Reading an antibody interface against a Bacillus group-specific protein

The target is a group-specific protein from Bacillus, and the sequence used here may be a single domain of it. The modelled binding site consists mainly of two loops and the strands beside them. The binder is an antibody Fv, made of heavy and light variable domains.

Target sequence: MDIYTLYHYVCKPIKIEHTVGGSYPNPLIVYITKVNNDKSIEVICTNSLGLMVSEKFTELQITKYICL

Starting design: VH: EVQLVQSGAEVKKPGESLKISCKGSGYTSNLGSIGWVRQMPGKGLEWMGIIYLATDEKRYSPSFQGQVTISADKSITTAYLQWSSLKASDTAMYYCARQDALLNNMYWGQGTLVTVSS VL: DIVMTQTPLSSPVTLGQPASISCRSSQSLVNDNGRTMLSWLQQRPGQPPRLLIYDLSNRLSGVPDRFSGSGAGTDFTLKISRVEAEDVGVYYCMQDYSKAVTFGGGTKVEIK

Predicted complex (target, then binder):
């Protein structure tokens, strides 16, 4: 996903597939709070325990963006 | 206020089916998860599995995969734990847990005691 | 599965004195984002479990600051700086690094 499309989802939900293993649900619904110049995203999401946490996902950790 | 209320205690015989429930109230969203934990009499905690409400992803402990079914009905904010054929070794206390989206906390049901004996 | 080993099995403590509970994992709990996926639960007698600490050291709202979690690698510690009567119960470590969450065997804290 290009950086301009990512900025569209700031403060909006989007679903991702990722490589961080069992630490997070997969697919995962995230609320993007910031898009960085390297296309990493800072998000609010649910961790594997169901708690709301802040996290950062790198471009390489995100294998797919799925629009809701 | 956030509450989780589980269905009442059950006395069953081996081979019978059972579905127990965990009803939540006071939540502000359908995001999050509902987890199930078993505690056999006098023993420690065992994680059974979890359902993620936003995606319906389910995860089961390998020990419980194929032994139970976890499900949810989001329209009535209720999660379920289900057996098709109970065994005496299923005698235990079963807890559900769900996080509070606005508070940095997790809420637990009061537990459902299931007794399976002939 | 990741094996979680707790010591001691029982920890009798004098009121107002510190308590320290150890947990060891069979592998590293540090994920690709640098988070240590270890939690601590408390179960008071006759009550449901309660989550105290997640991601190694983060206390949940309403958990007193006398509880602290720490660790490195595969070795983790829950400390209670000054044990109070309400702290009696069984404490469990828990990992959510893998898709299959696992608990330690529990440590009973009791007043002697």
């Amino acid at each position: 996903m290009d950086i301009y499309t990512l900025y569209h989802y700031v403060c909006k939900p989007i679903k991702i597939e990722h490589t961080v293993g069992g630490s997070y649900p997969n697919p995962l619904i995230v609320y993007i709070t910031k898009v960085n110049n390297d296309k990493s995203i800072e998000v609010i999401c649910t961790n594997s325990l169901g708690l709301m946490v802040s996290e950062k996902f790198t471009e390489l950790q995100i294998t797919k963006y799925i629009c809701l | 206020e956030v509450q989780l209320v589980q269905s009442g205690a059950e006395v069953k015989k081996p081979g019978e089916s059972l579905k127990i429930s965990c009803k939540g109230s006071g939540y502000t969203s359908n995001l999050g998860s509902i987890g199930w934990v078993r505690q056999m009499p006098g023993k420690g905690l065992e994680w059974m599995g979890i359902i993620y409400l936003a995606t319906d992803e389910k995860r089961y402990s390998p020990s419980f995969q194929g032994q139970v079914t976890i499900s949810a009905d989001k329209s009535i904010t209720t999660a379920y734990l289900q057996w098709s054929s109970l065994k005496a070794s299923d005698t235990a206390m079963y807890y559900c847990a769900r996080q509070d989206a606005l508070l940095n906390n997790m809420y637990w049901g009061q537990g459902t005691l299931v007794t399976v004996s002939s | 599965d990741i094996v979680m080993t707790q010591t001691p099995l029982s920890s009798p403590v004098t009121l107002g004195q510190p308590a320290s509970i150890s947990c060891r994992s069979s592998q590293s709990l540090v994920n690709d984002n640098g988070r240590t996926m270890l939690s601590w639960l408390q179960q008071r007698p006759g009550q449901p479990p309660r989550l105290l600490i997640y991601d190694l050291s983060n206390r949940l709202s309403g958990v007193p600051d006398r509880f602290s979690g720490s660790g490195a690698g595969t070795d983790f510690t829950l400390k209670i700086s000054r044990v109070e009567a309400e702290d009696v119960g069984v404490y469990y470590c828990m990992q959510d690094y893998s898709k299959a969450v696992t608990f330690g065997g529990g440590t009973k804290v009791e007043i002697k």

Numbering runs sequentially along each chain and follows no antibody scheme. On the target, one loop includes Gly22 to Pro27, while the other turns at Ser48 and Leu49 and leads into a strand running from Gly50 to Phe57. Every structure and binding outcome here comes from prediction, and none has been measured.

Trial 1. Modeling suggests that with light Met37Phe, the binder loses affinity relative to the starting design, the initial running best. The methionine, in CDR-L1, rests against target Ser23. The variant cannot be placed reliably on the target, so its contacts are unknown, but a rigid ring may fit poorly where a flexible chain sits.

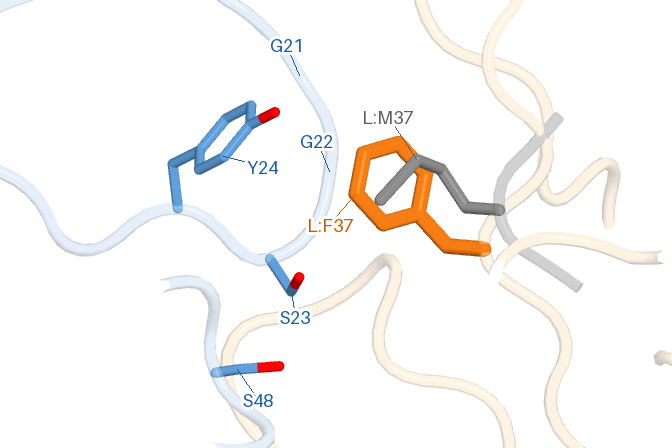
Light Met37Phe near target Gly22, Ser23, Tyr24 and Ser48, with the old side chain in gray, the new one in orange and target residues in blue. Only one of the repeated predictions is pictured each time, with dashes for its possible hydrogen bonds; the text follows the consensus of the predictions, so the two can differ.

Trial 2. The heavy Gln99Met variant, built from the running best, is predicted to be neither stronger nor weaker. This CDR-H3 glutamine lies against target Gly50 and Leu51 and hydrogen-bonds to the Gly50 backbone. Methionine gives up that bond but extends the packing to target Leu49. With other contacts also shifting, gains and losses plausibly cancel, and the mutation is not kept.

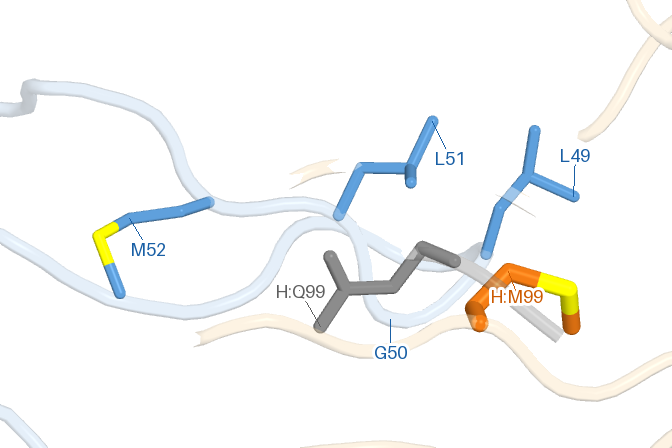
Heavy Gln99Met with target Leu49, Gly50, Leu51 and Met52.

Trial 3. As for the light Ser98Asn variant, it is predicted to bind worse. The serine, in CDR-L3, only grazes target Gly22, and the variant yields no dependable model of the complex. Asparagine may be too large here, though so faint a contact does not explain the loss.

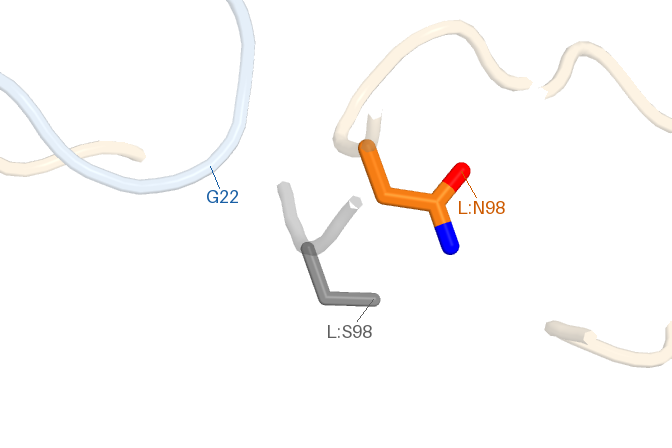
Light Ser98Asn beside target Gly22.

Trial 4. If the binder takes on heavy Ser33Gly, its complex is expected to form less readily. This CDR-H1 serine sits just within reach of target Leu49 and Gly50. How the variant docks is uncertain, but glycine removes a hydroxyl and loosens the backbone, and either could matter beside the target's turn.

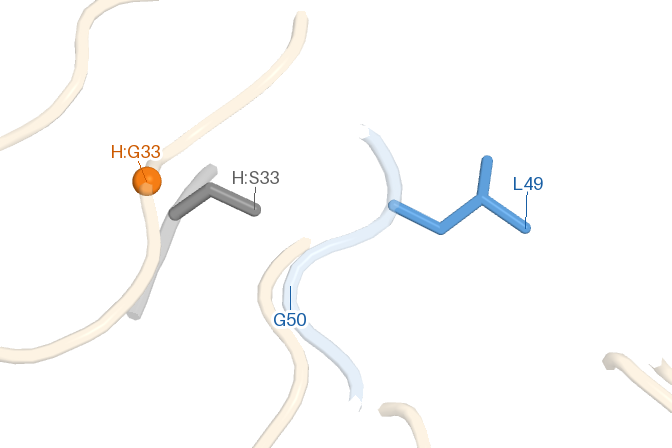
Heavy Ser33Gly with target Leu49 and Gly50.

Trial 5. Predicted engagement of the target by the heavy Gln99Thr variant intensifies greatly. Threonine keeps glutamine's packing against target Gly50 and Leu51, adds target Leu49, and hydrogen-bonds to the backbone of Leu49 in place of Gly50. Heavy Ser33 now bonds to that backbone too, although heavy Ala54 leaves target Ile29 and light Asp96 loses a backbone bond to target Ser48. A compact side chain with both a hydroxyl and a methyl seems to suit a turn that presents backbone groups among leucines. This variant becomes the running best.

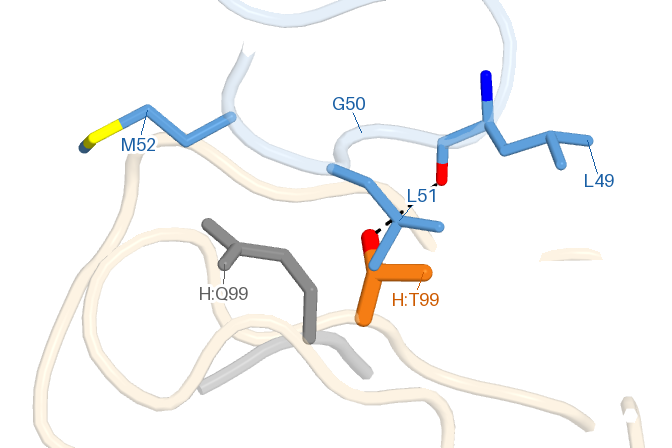
Heavy Gln99Thr with target Leu49, Gly50, Leu51 and Met52.

Trial 6. Modeling suggests that light Met94Leu lowers affinity relative to the new running best. The CDR-L3 methionine packs against target Leu49, which its replacement hardly reaches, and heavy Thr99 loses its bond to that residue's backbone. Both side chains are hydrophobic, so the difference probably lies in methionine's longer, unbranched shape.

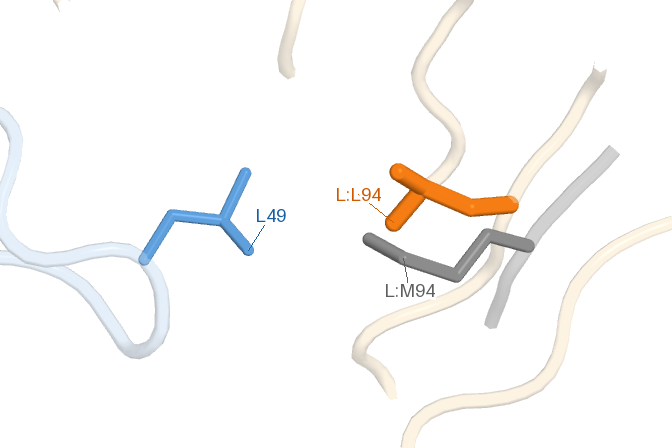
Light Met94Leu beside target Leu49.

Trial 7. Built from the running best, the light Asn33Asp variant is predicted to be much the weaker binder. This CDR-L1 asparagine lies against target Glu55 and hydrogen-bonds to it, to target Gln61 and to the backbone of target Lys56. No trustworthy pose emerges for the variant. Aspartate has nearly the same shape, so the likely problems are losing the amide's hydrogen-bond donor and placing a negative charge next to a glutamate.

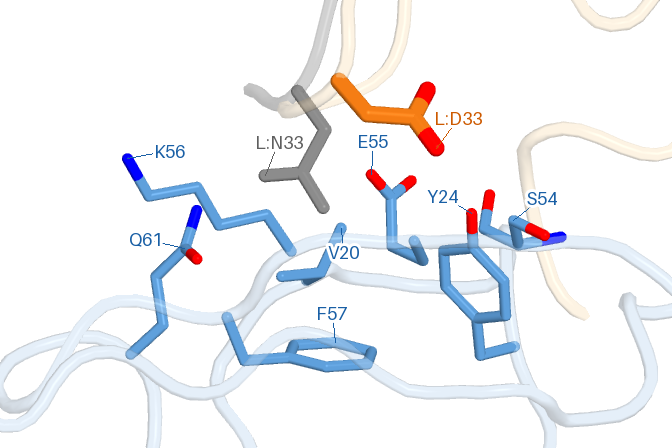
Light Asn33Asp, laid onto the earlier design's pose, with target Tyr24, Glu55, Lys56 and Gln61.

Trial 8. For the light Asn33Ser variant, the prediction is far worse binding. Serine still hydrogen-bonds to target Glu55, but loses the packing there and the bonds to target Lys56 and Gln61. Taken with the aspartate result, this suggests that avoiding a negative charge is not enough, and that the site favors the reach and bonding pattern of an amide.

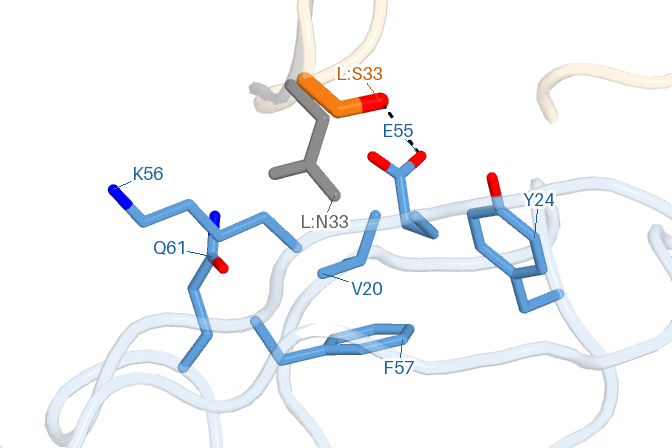
Light Asn33Ser with target Tyr24, Glu55, Lys56 and Gln61.

Trial 9. If the binder carries heavy Ala101Gly, the complex is expected to form less readily. The CDR-H3 alanine brushes target Thr46, Gly50 and Met52. Glycine keeps only a faint contact with Met52, and heavy Thr99 stops packing against target Leu49. Even a methyl group may help by filling space or steadying the loop.

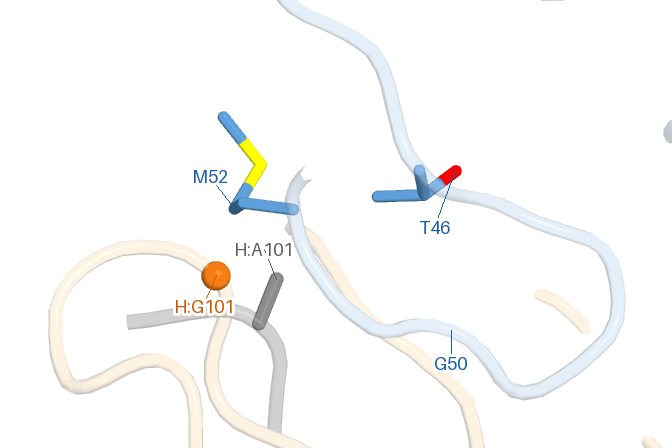
Heavy Ala101Gly with target Thr46, Gly50 and Met52.

Trial 10. Computed engagement by the heavy Arg59Leu variant wanes sharply. From CDR-H2, the arginine lies against target Gly22 and hydrogen-bonds to the backbone of target Gly22 and Tyr24. Leucine makes no lasting contact, and heavy Glu57 and light Asn31 also lose their bonds to this target loop. Exposed backbone carbonyls appear to call for a long hydrogen-bond donor, a role leucine cannot fill.

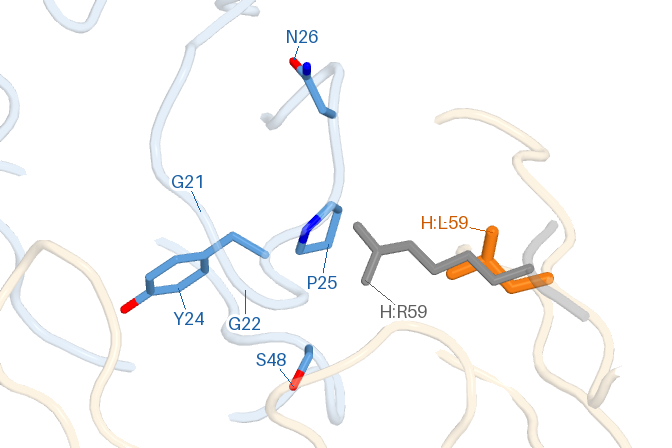
Heavy Arg59Leu with target Gly22, Tyr24, Pro25 and Asn26.

Trial 11. Modeling suggests that with light Leu60Val, the binder loses affinity. The CDR-L2 leucine makes a glancing contact with target Leu51, whereas the shorter valine has no consistent partner. Leucine may help cover the edge of a hydrophobic patch, though the contact evidence is thin.

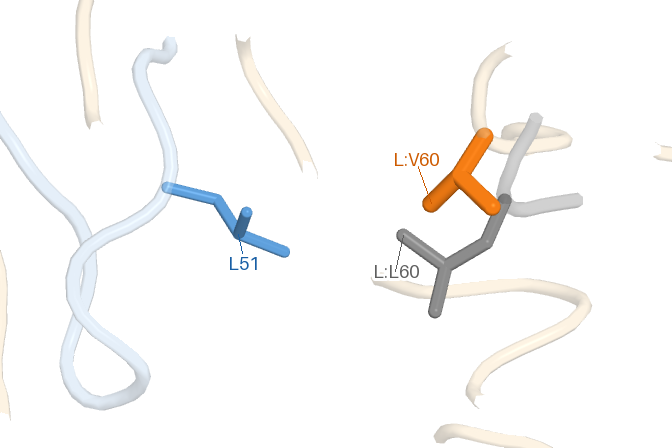
Light Leu60Val beside target Leu51.

Trial 12. The light Tyr97Asn variant is computed to be a weaker binder than the running best. In that design, the CDR-L3 tyrosine shares a backbone-to-backbone hydrogen bond with target Gly22, while asparagine only skims target Gly22 and Ser23. Asparagine has the same backbone atoms, so the ring presumably acts indirectly by holding them in position.

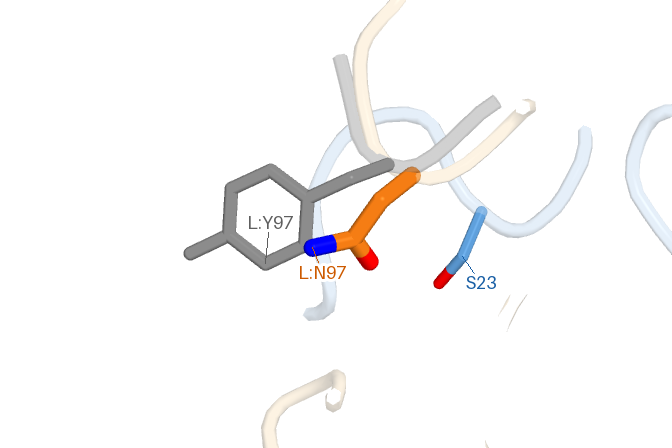
Light Tyr97Asn beside target Ser23.

Trial 13. As for heavy Tyr52Trp, it is predicted to bind far worse. Either ring at this CDR-H2 position packs against target Pro25 and Ser48, but only tyrosine hydrogen-bonds to the Ser48 backbone. With tryptophan, heavy Arg59 also loses its hold on target Gly22 and Tyr24. The missing hydroxyl and the disturbance from a larger ring may both contribute.

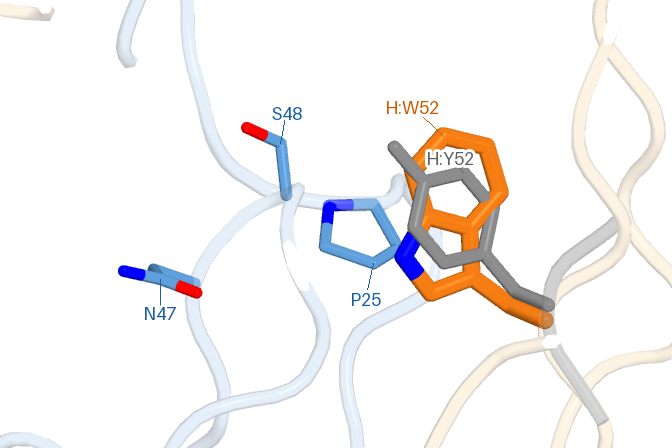
Heavy Tyr52Trp with target Pro25, Asn47 and Ser48.

Trial 14. If the binder acquires heavy Asn104Ile, its complex is expected to form much less readily. The CDR-H3 asparagine hydrogen-bonds to the backbone of target Met52. Isoleucine merely brushes target Leu51 and Met52, and heavy Thr99 loses its contacts with target Leu49. Despite the hydrophobic side chains on this strand, its backbone seems to need a polar partner.

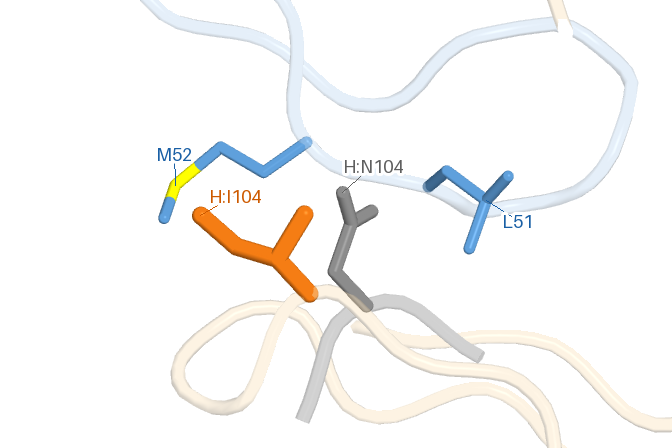
Heavy Asn104Ile with target Leu51 and Met52.

Trial 15. Predicted engagement by the heavy Thr99Asn variant falls steeply. Threonine bonds to the backbone of target Leu49 and packs from there to target Leu51, while the variant's placement is too uncertain to read. Since glutamine and methionine fare alike, and threonine far outdoes both amides, polarity or shortness alone cannot be the explanation. Threonine's branched shape and hydroxyl placement are more likely to matter.

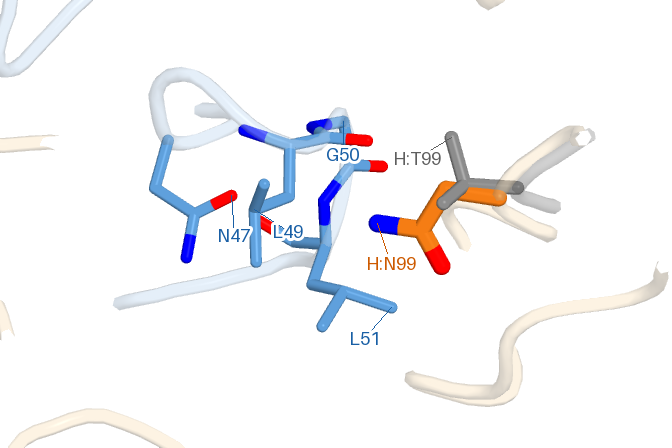
Heavy Thr99Asn, laid onto the earlier design's pose, with target Asn47, Leu49, Gly50 and Leu51.

Trial 16. Modeling suggests that light Arg35His costs the binder affinity. This CDR-L1 arginine forms a salt bridge with target Glu55 and hydrogen-bonds to target Tyr24 and the backbone of target Ser54. Histidine manages only a hydrogen bond to Glu55. Being shorter and mostly uncharged, it probably cannot link the target's loop and strand as arginine does.

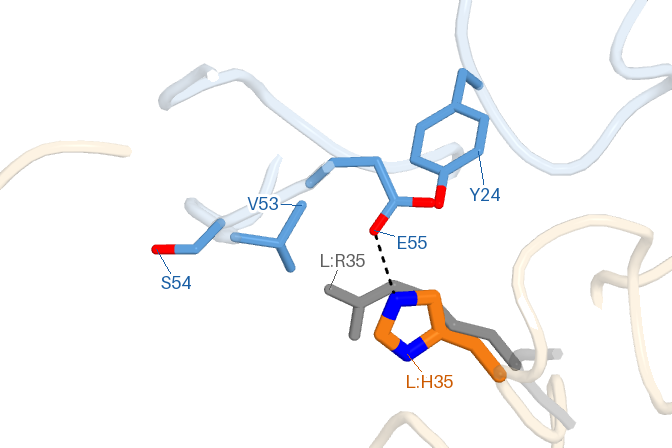
Light Arg35His with target Tyr24, Val53, Ser54 and Glu55.

Trial 17. The heavy Glu57Asp variant, built from the running best, is predicted to be far weaker. The CDR-H2 glutamate hydrogen-bonds to the backbone of target Asn26, which aspartate scarcely reaches, and heavy Arg59 loses its contacts with target Gly22 as well. The charge is unchanged, which points to side-chain length as the cause.

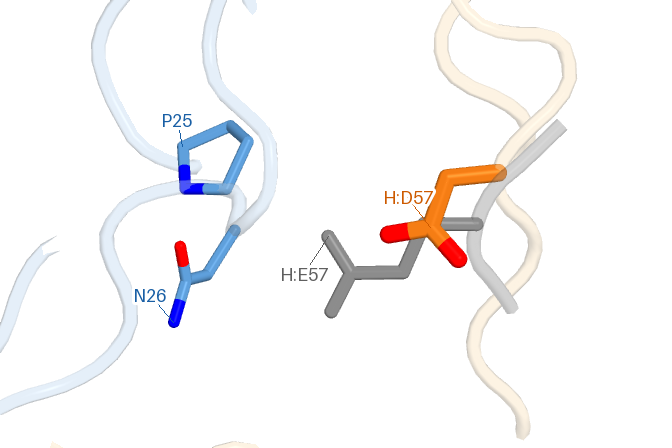
Heavy Glu57Asp with target Pro25 and Asn26.

Trial 18. For the light Asp96Asn variant, the prediction is better binding. Both residues at this CDR-L3 position hydrogen-bond to target Ser48 and rest against target Leu49. Asparagine packs less against Ser48 but adds a backbone hydrogen bond to it. Among other shifts, heavy Ala101 settles against target Met52 and light Tyr97 gains a backbone bond to target Ser23. A neutral amide is plausibly easier to bury beside a leucine than a charged carboxylate. This variant becomes the running best.

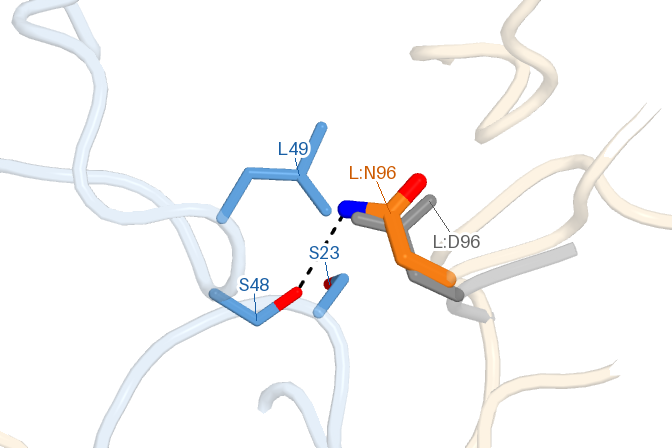
Light Asp96Asn with target Ser23, Ser48 and Leu49.

The best design overall is heavy Gln99Thr + light Asp96Asn. It is predicted to bind far better than the starting design, with moderate confidence in its modelled interface.

Final design: VH: EVQLVQSGAEVKKPGESLKISCKGSGYTSNLGSIGWVRQMPGKGLEWMGIIYLATDEKRYSPSFQGQVTISADKSITTAYLQWSSLKASDTAMYYCARTDALLNNMYWGQGTLVTVSS VL: DIVMTQTPLSSPVTLGQPASISCRSSQSLVNDNGRTMLSWLQQRPGQPPRLLIYDLSNRLSGVPDRFSGSGAGTDFTLKISRVEAEDVGVYYCMQNYSKAVTFGGGTKVEIK

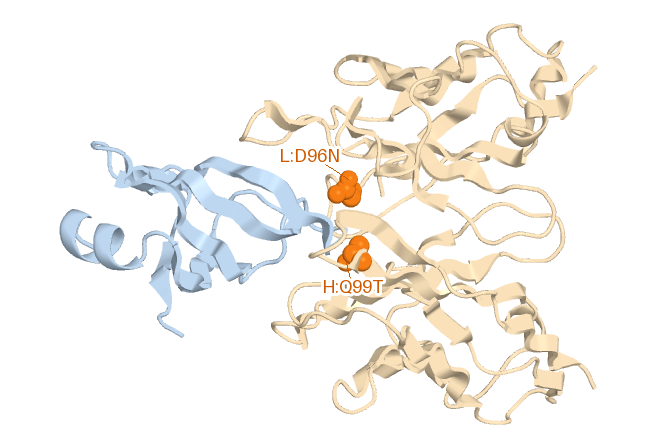
The whole final complex, with the target in pale blue, the binder in pale orange and the side chains of heavy Gln99Thr + light Asp96Asn as orange spheres.

The predictions favor a binder that meets this target's exposed backbone with well-placed polar groups. Around target Ser48 to Met52, they favor a compact threonine at heavy 99, which bonds to the target Gly50 backbone in the final model, along with neutral amides at light 96 and heavy 104 and the hydroxyls of heavy Ser33 and Tyr52. Light Met94, light Leu60 and heavy Ala101 supply nonpolar contact with target Leu49, Leu51 and Met52, respectively.

Along the target loop from Gly22 to Asn26, the predictions favor the long polar side chains of heavy Arg59 and Glu57, supported by a flexible light Met37, an aromatic light Tyr97 and a small light Ser98. Near target Glu55, they favor the amide of light Asn33 and the positive charge of light Arg35.

They argue against negative charge at light 33 or 96, glycine at heavy 33 or 101, and bulkier side chains at light 37 or heavy 52. They also disfavor hydrophobic replacements at heavy 59 or 104, and shorter side chains at heavy 57, light 33 or light 35, where reach appears to matter as much as chemistry.